Residue replacements in a minibinder against a DUF1573 domain-containing protein

Target, a DUF1573 domain-containing protein from Bacteroidota: MKSVLLALVLSLFTFNSNAQNKIGEITFDKDIIDYGNISTADSGVRTFTFTNTGDAPLTISKVKTSCGCTVPNYEKAAIMPGETGEIEVKYDTKRKGKFSKTLMVTSNASNKNVQLKIKGHITTDAVAINQ

Starting binder, 85 residues: DLLDDIIEVILEVIIIKLILMIAQQIKRVLRIKKILKEKKGKMSKEMERKIKKILRKRIKELKRTIRSLKIYIRKYIEFLRRRNQ

Computed backbone of the complex, before any changes:
């Protein structure tokens, strides 16, 4: 009787625990990149760097941006535990003025949704910001 | 009786689960220590700081789980003593 009870209770507990054996974790060194004051002729390309600080292969499934002016590029292959990866973002610098845009990174990590931000100020005159 | 058998089994299962959790938490702590050791001087200062913060968080979690295990072992021993009276 007691052995059967133990087996039944263990089965219920292990059944509920399957999702926690191994999981990735995505850790960014920066979650905001400030372009500062740049001109329409400057590069709009910046890079977010992350490390897989988890126990399992990490895969980014999508990176959603708040507008078409912000174009992400990222590695589709899995990032192994302890390895680093990059998310490249290109902002359309022909769009003058201040900007603040959000990227939502979705992955199979335990922190499955991570918000990143880019901001800056684009002018035709790179020294005009403090006026 | 049957109620006492159920309570004893539940306590045993909780203890086994906590031991398994501790094993996983130790593996995670060791992996993060390995990252810090192998990538020393090769990662940005900001990344190193964030990974060290994660390490401290994982160690704190491990300590909490060990404390919980100690509490449940005490409860289990106390339950067995009362049952044998």
């Amino acid at each position: 009787m007691k052995s059967v009870l133990l087996a039944l209770v263990l089965s219920l507990f292990t059944f509920n625990s399957n999702a926690q054996n191994k999981i990735g974790e995505i850790t960014f060194d920066k979650d905001i990149i400030d372009y500062g004051n740049i001109s329409t002729a400057d590069s709009g390309v910046r890079t977010f760097t992350f490390t897989n600080t988890g126990d399992a292969p990490l895969t980014i499934s999508k990176v959603k941006t708040s507008c078409g002016c912000t174009v992400p590029n990222y590695e589709k292959a899995a990032i192994m535990p302890g390895e680093t990866g990059e998310i490249e973002v290109k902002y359309d610098t022909k769009r003058k003025g201040k900007f603040s845009k959000t990227l939502m990174v979705t992955s199979n990590a335990s922190n499955k949704n991570v918000q990143l931000k880019i901001k800056g100020h684009i002018t035709t005159d790179a020294v005009a910001i403090n006026q | 009786d049957l109620l006492d058998d159920i309570i004893e089994v539940i306590l045993e299962v909780i203890i086994i689960k906590l031991i398994l959790m501790i094993a996983q938490q130790i593996k995670r702590v060791l992996r993060i220590k390995k990252i810090l050791k192998e990538k020393k001087g090769k990662m940005s200062k900001e990344m190193e700081r964030k990974i060290k913060k994660i390490l401290r968080k994982r160690i704190k979690e491990l300590k909490r789980t060990i404390r919980s295990l100690k509490i449940y072992i005490r409860k289990y021993i106390e339950f067995l003593r009362r049952r044998n009276q």

At the starting site, the binder's first helix runs along a hydrophobic target helix (L6, V9, F13) and reaches target loop residues D55 and P81. Its second helix covers threonine-rich strands and loops (T27, T51, T53) bordered by acidic E25 and D29. All structures and binding outcomes here are computed, not measured. Each round modifies the reference, the best design so far, and is compared with it.

Round 1. Mutant: V to Y at position 13 and M to E at position 47; predicted classification: affinity-reducing. No reliable pose emerges. Binder V13 lies against target V9 and F13, and binder M47 against target T27, F28, D29, F50 and T51. Tyrosine may crowd the helix contact, while glutamate may be repelled by target D29.

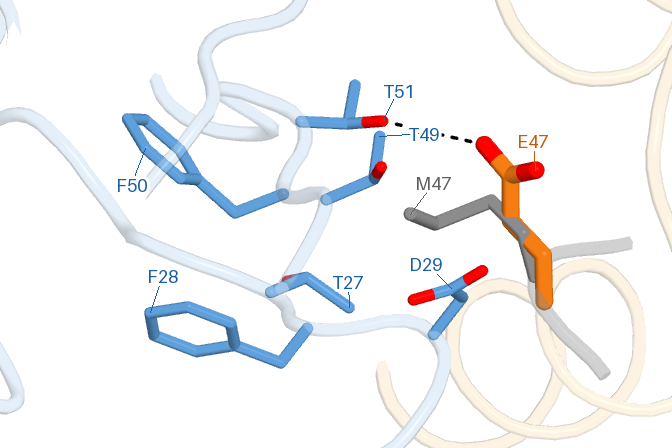
M to E at position 47 near target T27, F28 and D29, with the old side chain gray, the new one orange and target residues blue. Here and below, any dashes link polar atoms that lie close in one sampled model; the description keeps to bonds found in a majority of the models.

Round 2. When I to N at positions 51 and 54 is modeled, the complex is destabilized. Both isoleucines touch target T53, and the one at 54 also touches target T27. The variant cannot be placed reliably, perhaps because short polar amides cover the threonine methyl groups poorly.

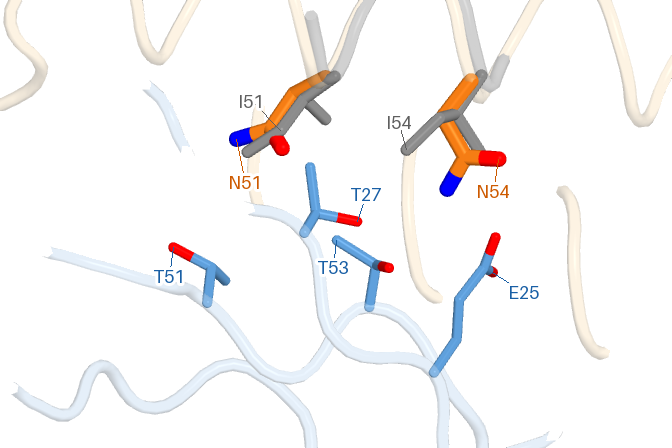
I to N at positions 51 and 54, laid onto the reference pose near target T27 and T53.

Round 3. Predicted binding strength with I to L at position 6 and M to F at position 47 seems lower than for the reference. The binding mode becomes uncertain. Binder I6 has no steady target contact, so suspicion falls on position 47, where a rigid ring may fit less readily than flexible methionine.

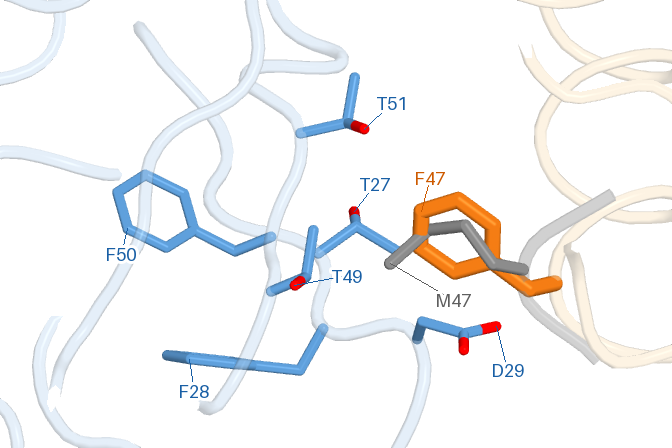
M to F at position 47 near target T27, F28 and D29.

Round 4. Mutant: R to H at position 31 and K to Y at position 50; predicted classification: affinity-reducing. Binder R31 forms a salt bridge with target D55, and binder K50 hydrogen-bonds to the backbone of target F28. The variant lacks a dependable pose, possibly because neither ring offers the same reach and positive charge.

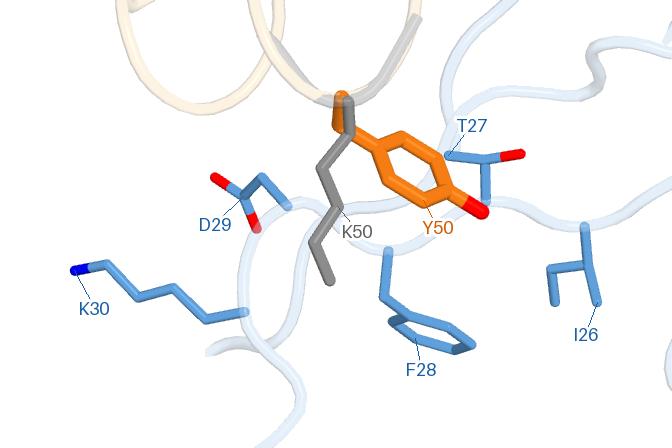
K to Y at position 50, laid onto the reference pose near target T27 and F28.

Round 5. Modeling M to Q at position 47 with R to K at position 58 destabilizes the complex. Its arrangement is unresolved. Glutamine approximates methionine's length but is polar, while lysine keeps the charge that binder R58 presents to target E25, with different geometry. Either replacement could be responsible.

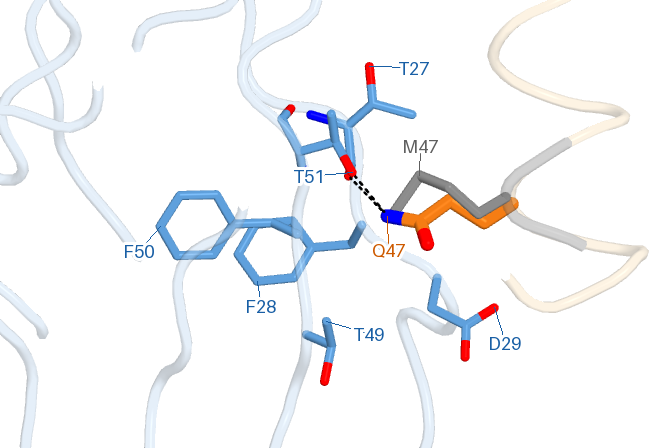
M to Q at position 47 near target F28, D29 and T51.

Round 6. With K to Q at position 17 and I to Y at position 54, predicted binding seems weaker than for the reference. No trustworthy pose results. Binder K17 rests against target F13, and binder I54 against target T27 and T53. Losing the lysine contact or accommodating tyrosine's hydroxyl could be costly.

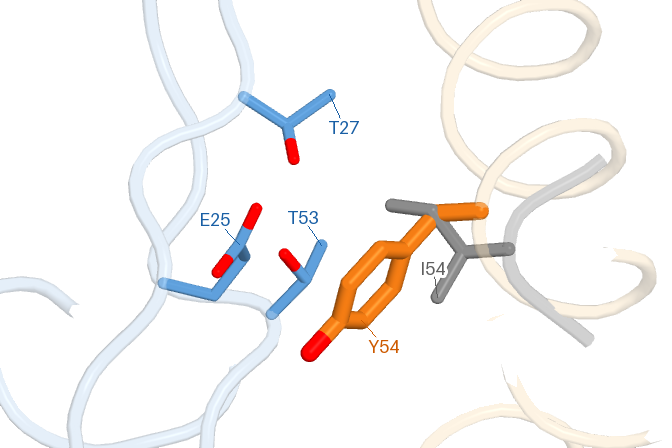
I to Y at position 54 near target E25, T27 and T53.

Round 7. Mutant: E to R at position 46 and I to F at position 54; predicted classification: strongly affinity-enhancing. The pose shifts. Position 46 exchanges contact with target K30 for a salt bridge to target D31, and position 54 moves from the threonines to target I23 and E25. Binder R28 gains target I23, and binder I35 moves from target G82 to T51 and T53. Binder Q24 loses its hydrogen bond to target N21, and binder M47 leaves target F50. Charge pairing and broader nonpolar contact plausibly both help, although their shares are unknown. This variant becomes the reference.

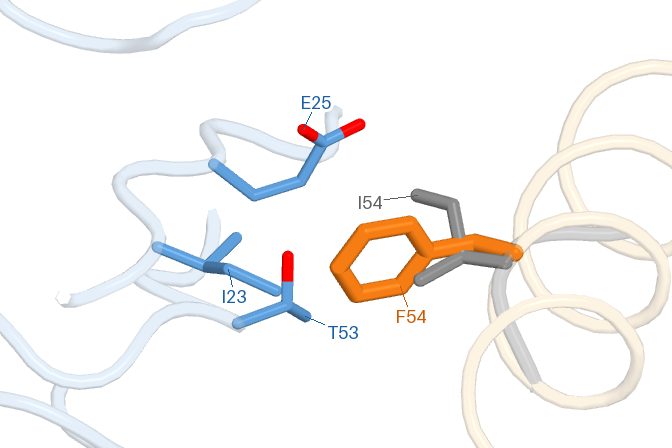
I to F at position 54 near target I23, E25 and T53, with the old binder laid onto the new pose.

Round 8. When R to H at position 46 and R to W at position 58 are modeled, the complex is greatly destabilized. The binder's placement becomes unreliable. Short, mostly neutral histidine is unlikely to sustain the salt bridge to target D31, and tryptophan may crowd target I23, which binder R58 now touches.

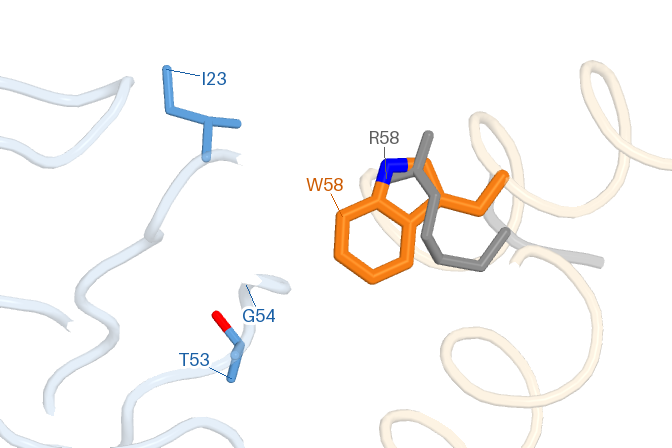
R to W at position 58 near target I23, T53 and G54.

Round 9. Predicted binding strength with R to W at position 28 and K to R at position 50 seems far lower than for the reference. No clear binding mode remains. Binder K50 now only grazes target D31, whereas binder R28 touches target I23 and pairs with target D55. Tryptophan cannot supply that charge, making it the likelier cause.

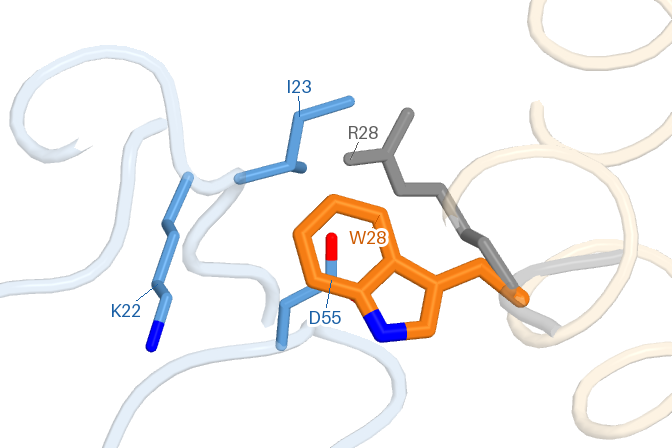
R to W at position 28, laid onto the reference pose near target I23 and D55.

Round 10. Mutant: R to H at position 28 and F to Q at position 54; predicted classification: affinity-reducing. Binder H28 touches target G54 and D55 and hydrogen-bonds to the target T53 backbone, but lacks the salt bridge. Binder Q54 hydrogen-bonds to target E25, T27 and T53, and binder R58 turns to pair with target E25. All three binder positions lose target I23, suggesting that the added polar contacts do not repay the lost packing and D55 pairing.

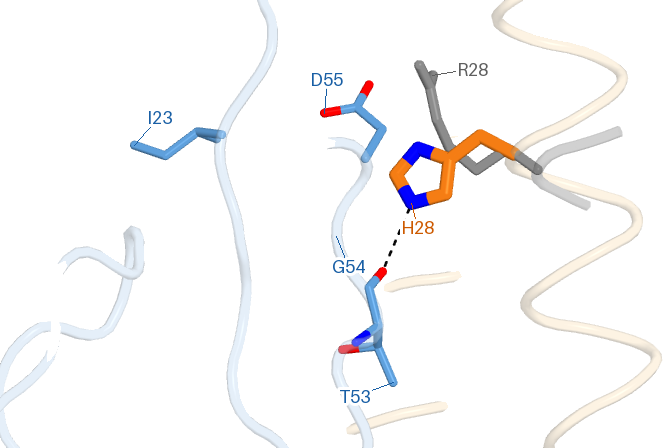
R to H at position 28 near target I23, T53, G54 and D55.

Round 11. When L to Q at position 20 and K to R at position 39 are modeled, the complex is stabilized. Position 20 has no steady target contact before or after. Position 39 keeps its salt bridge to target D29 but no longer packs against it, and binder V9 gains target L6. Arginine may engage the carboxylate better, or glutamine may suit an exposed position, but the contacts do not settle this. Both replacements enter the reference.

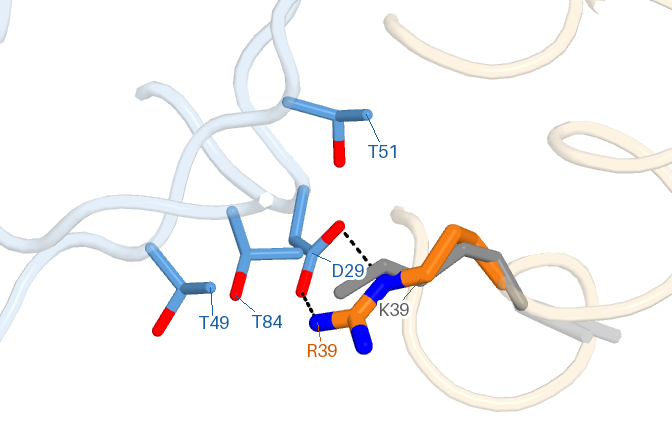
K to R at position 39 near target D29, T49 and T51.

Round 12. With E to Q at position 8 and R to I at position 28, predicted binding seems much weaker than for the reference. The pose is indeterminate. Neutral side chains cannot preserve the salt bridges from binder E8 to target K2 and from binder R28 to target D55. Isoleucine also cannot reproduce arginine's hydrogen bond to the target N21 backbone.

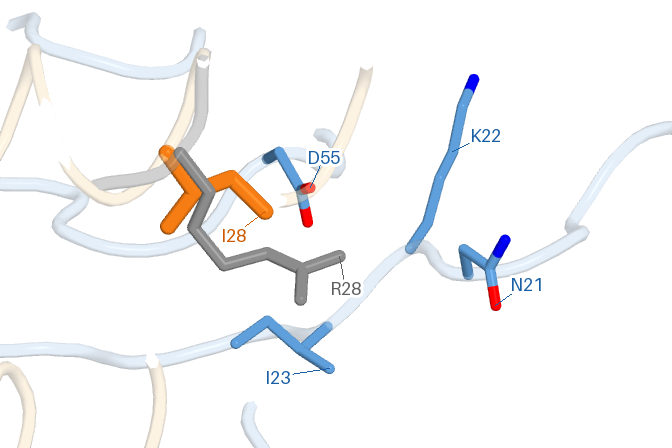
R to I at position 28, laid onto the reference pose near target N21, I23 and D55.

Round 13. Mutant: I to L at position 51 and E to D at position 61; predicted classification: affinity-enhancing. Leucine keeps isoleucine's contact with target T27 and adds target T53, perhaps because it branches farther from the backbone. Position 61, previously without steady contact, merely brushes target I23. Leucine is the more plausible contributor, though it is not tested alone. Both replacements are carried forward.

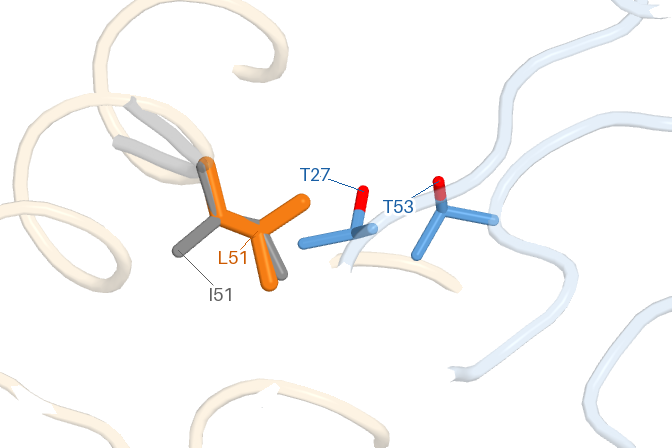
I to L at position 51 near target T27 and T53.

Round 14. Modeling Q to Y at position 24 with I to N at position 35 greatly destabilizes the complex. No dependable pose is found. Tyrosine may be too bulky where binder Q24 meets target N21, and asparagine gives up the nonpolar surface that binder I35 lays on target T51 and T53.

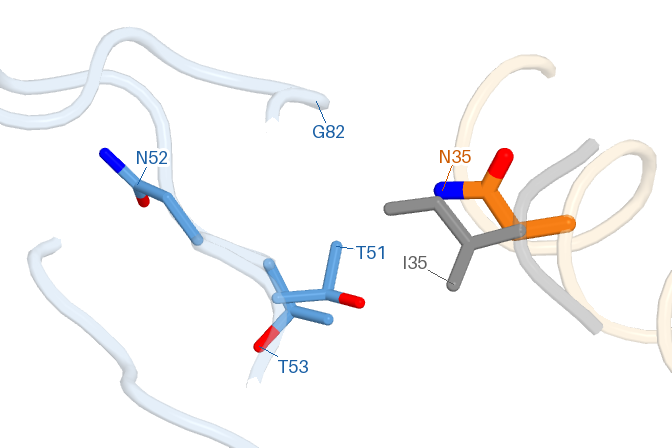
I to N at position 35, laid onto the reference pose near target T51 and T53.

Round 15. Predicted binding strength with M to N at position 47 and F to A at position 54 seems lower than for the reference. Methionine's packing along target F28 to D31 gives way to hydrogen bonds with D31 and the F28 backbone. Alanine loses phenylalanine's contacts with target I23, E25 and T53. Binder I32 and R58 gain target T53, and R58 also pairs with target D55, but binder I16 loses target L10 and binder R28 loses target N21 and I23. The new contacts apparently fail to compensate.

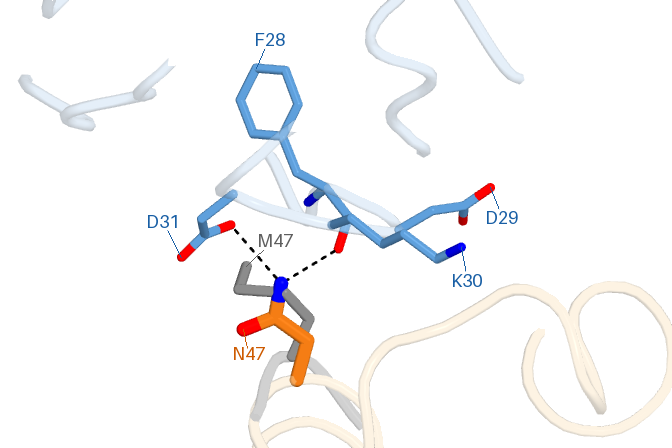
M to N at position 47 near target F28, D29, K30 and D31.

Round 16. Mutant: D to N at position 5 and Q to N at position 20; predicted classification: affinity-neutral. Binder D5 has no steady contact, binder Q20 only skims target T14, and neither asparagine engages the target consistently. Binder I16 loses target L10 at little apparent cost. These positions seem peripheral, and the reference is retained.

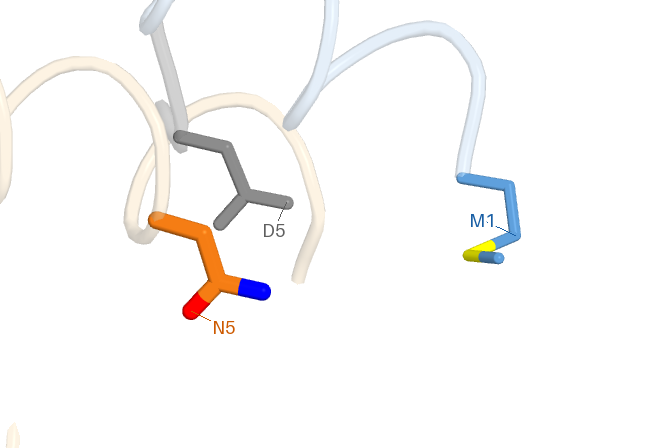
D to N at position 5 near target M1.

Round 17. When Q to H at position 20 and R to W at position 31 are modeled, the complex is greatly destabilized. The binder cannot be positioned reliably. Position 20 is marginal, whereas binder R31 hydrogen-bonds to the target G54 backbone and lies on target P81 and G82. Tryptophan may fit poorly between these loops.

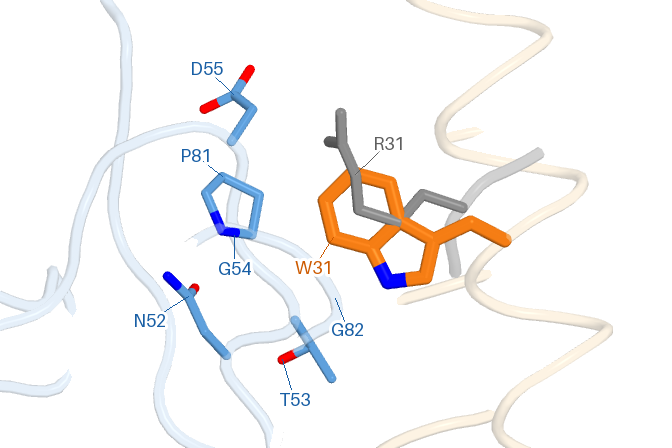
R to W at position 31 near target G54, P81 and G82.

The best design is the round 13 variant, which carries the replacements from rounds 7, 11 and 13. It has a confidently modeled interface and is predicted to bind far better than the start.

Final binder: DLLDDIIEVILEVIIIKLIQMIAQQIKRVLRIKKILKERKGKMSKRMERKLKKFLRKRIKDLKRTIRSLKIYIRKYIEFLRRRNQ

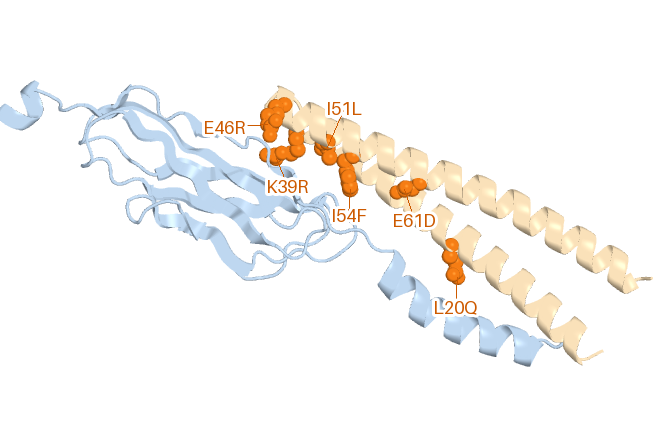
The final complex, with the target pale blue, the binder pale orange and side chains that differ from the start as orange spheres.

Because replacements come in pairs, preferences at single positions remain inferences. The predictions favor a nonpolar center on the binder: M47 along target F28 to D31, I35 and L51 on the target threonines, and F54 against target I23. Binder V9, V13 and I16 provide aliphatic cover for the target helix. Around this center, the predictions favor long, positive side chains, with binder R28, R39 and R46 pairing with target D55, D29 and D31, respectively. Binder R31 meets the target G54 backbone, and binder R58 adds cover over target I23. Binder positions 5 and 20 appear to tolerate small polar residues. The predictions disfavor replacing the interface arginines with rings or short hydrophobic groups, replacing M47, and putting polar residues at binder positions 35, 51 or 54, even where new hydrogen bonds form.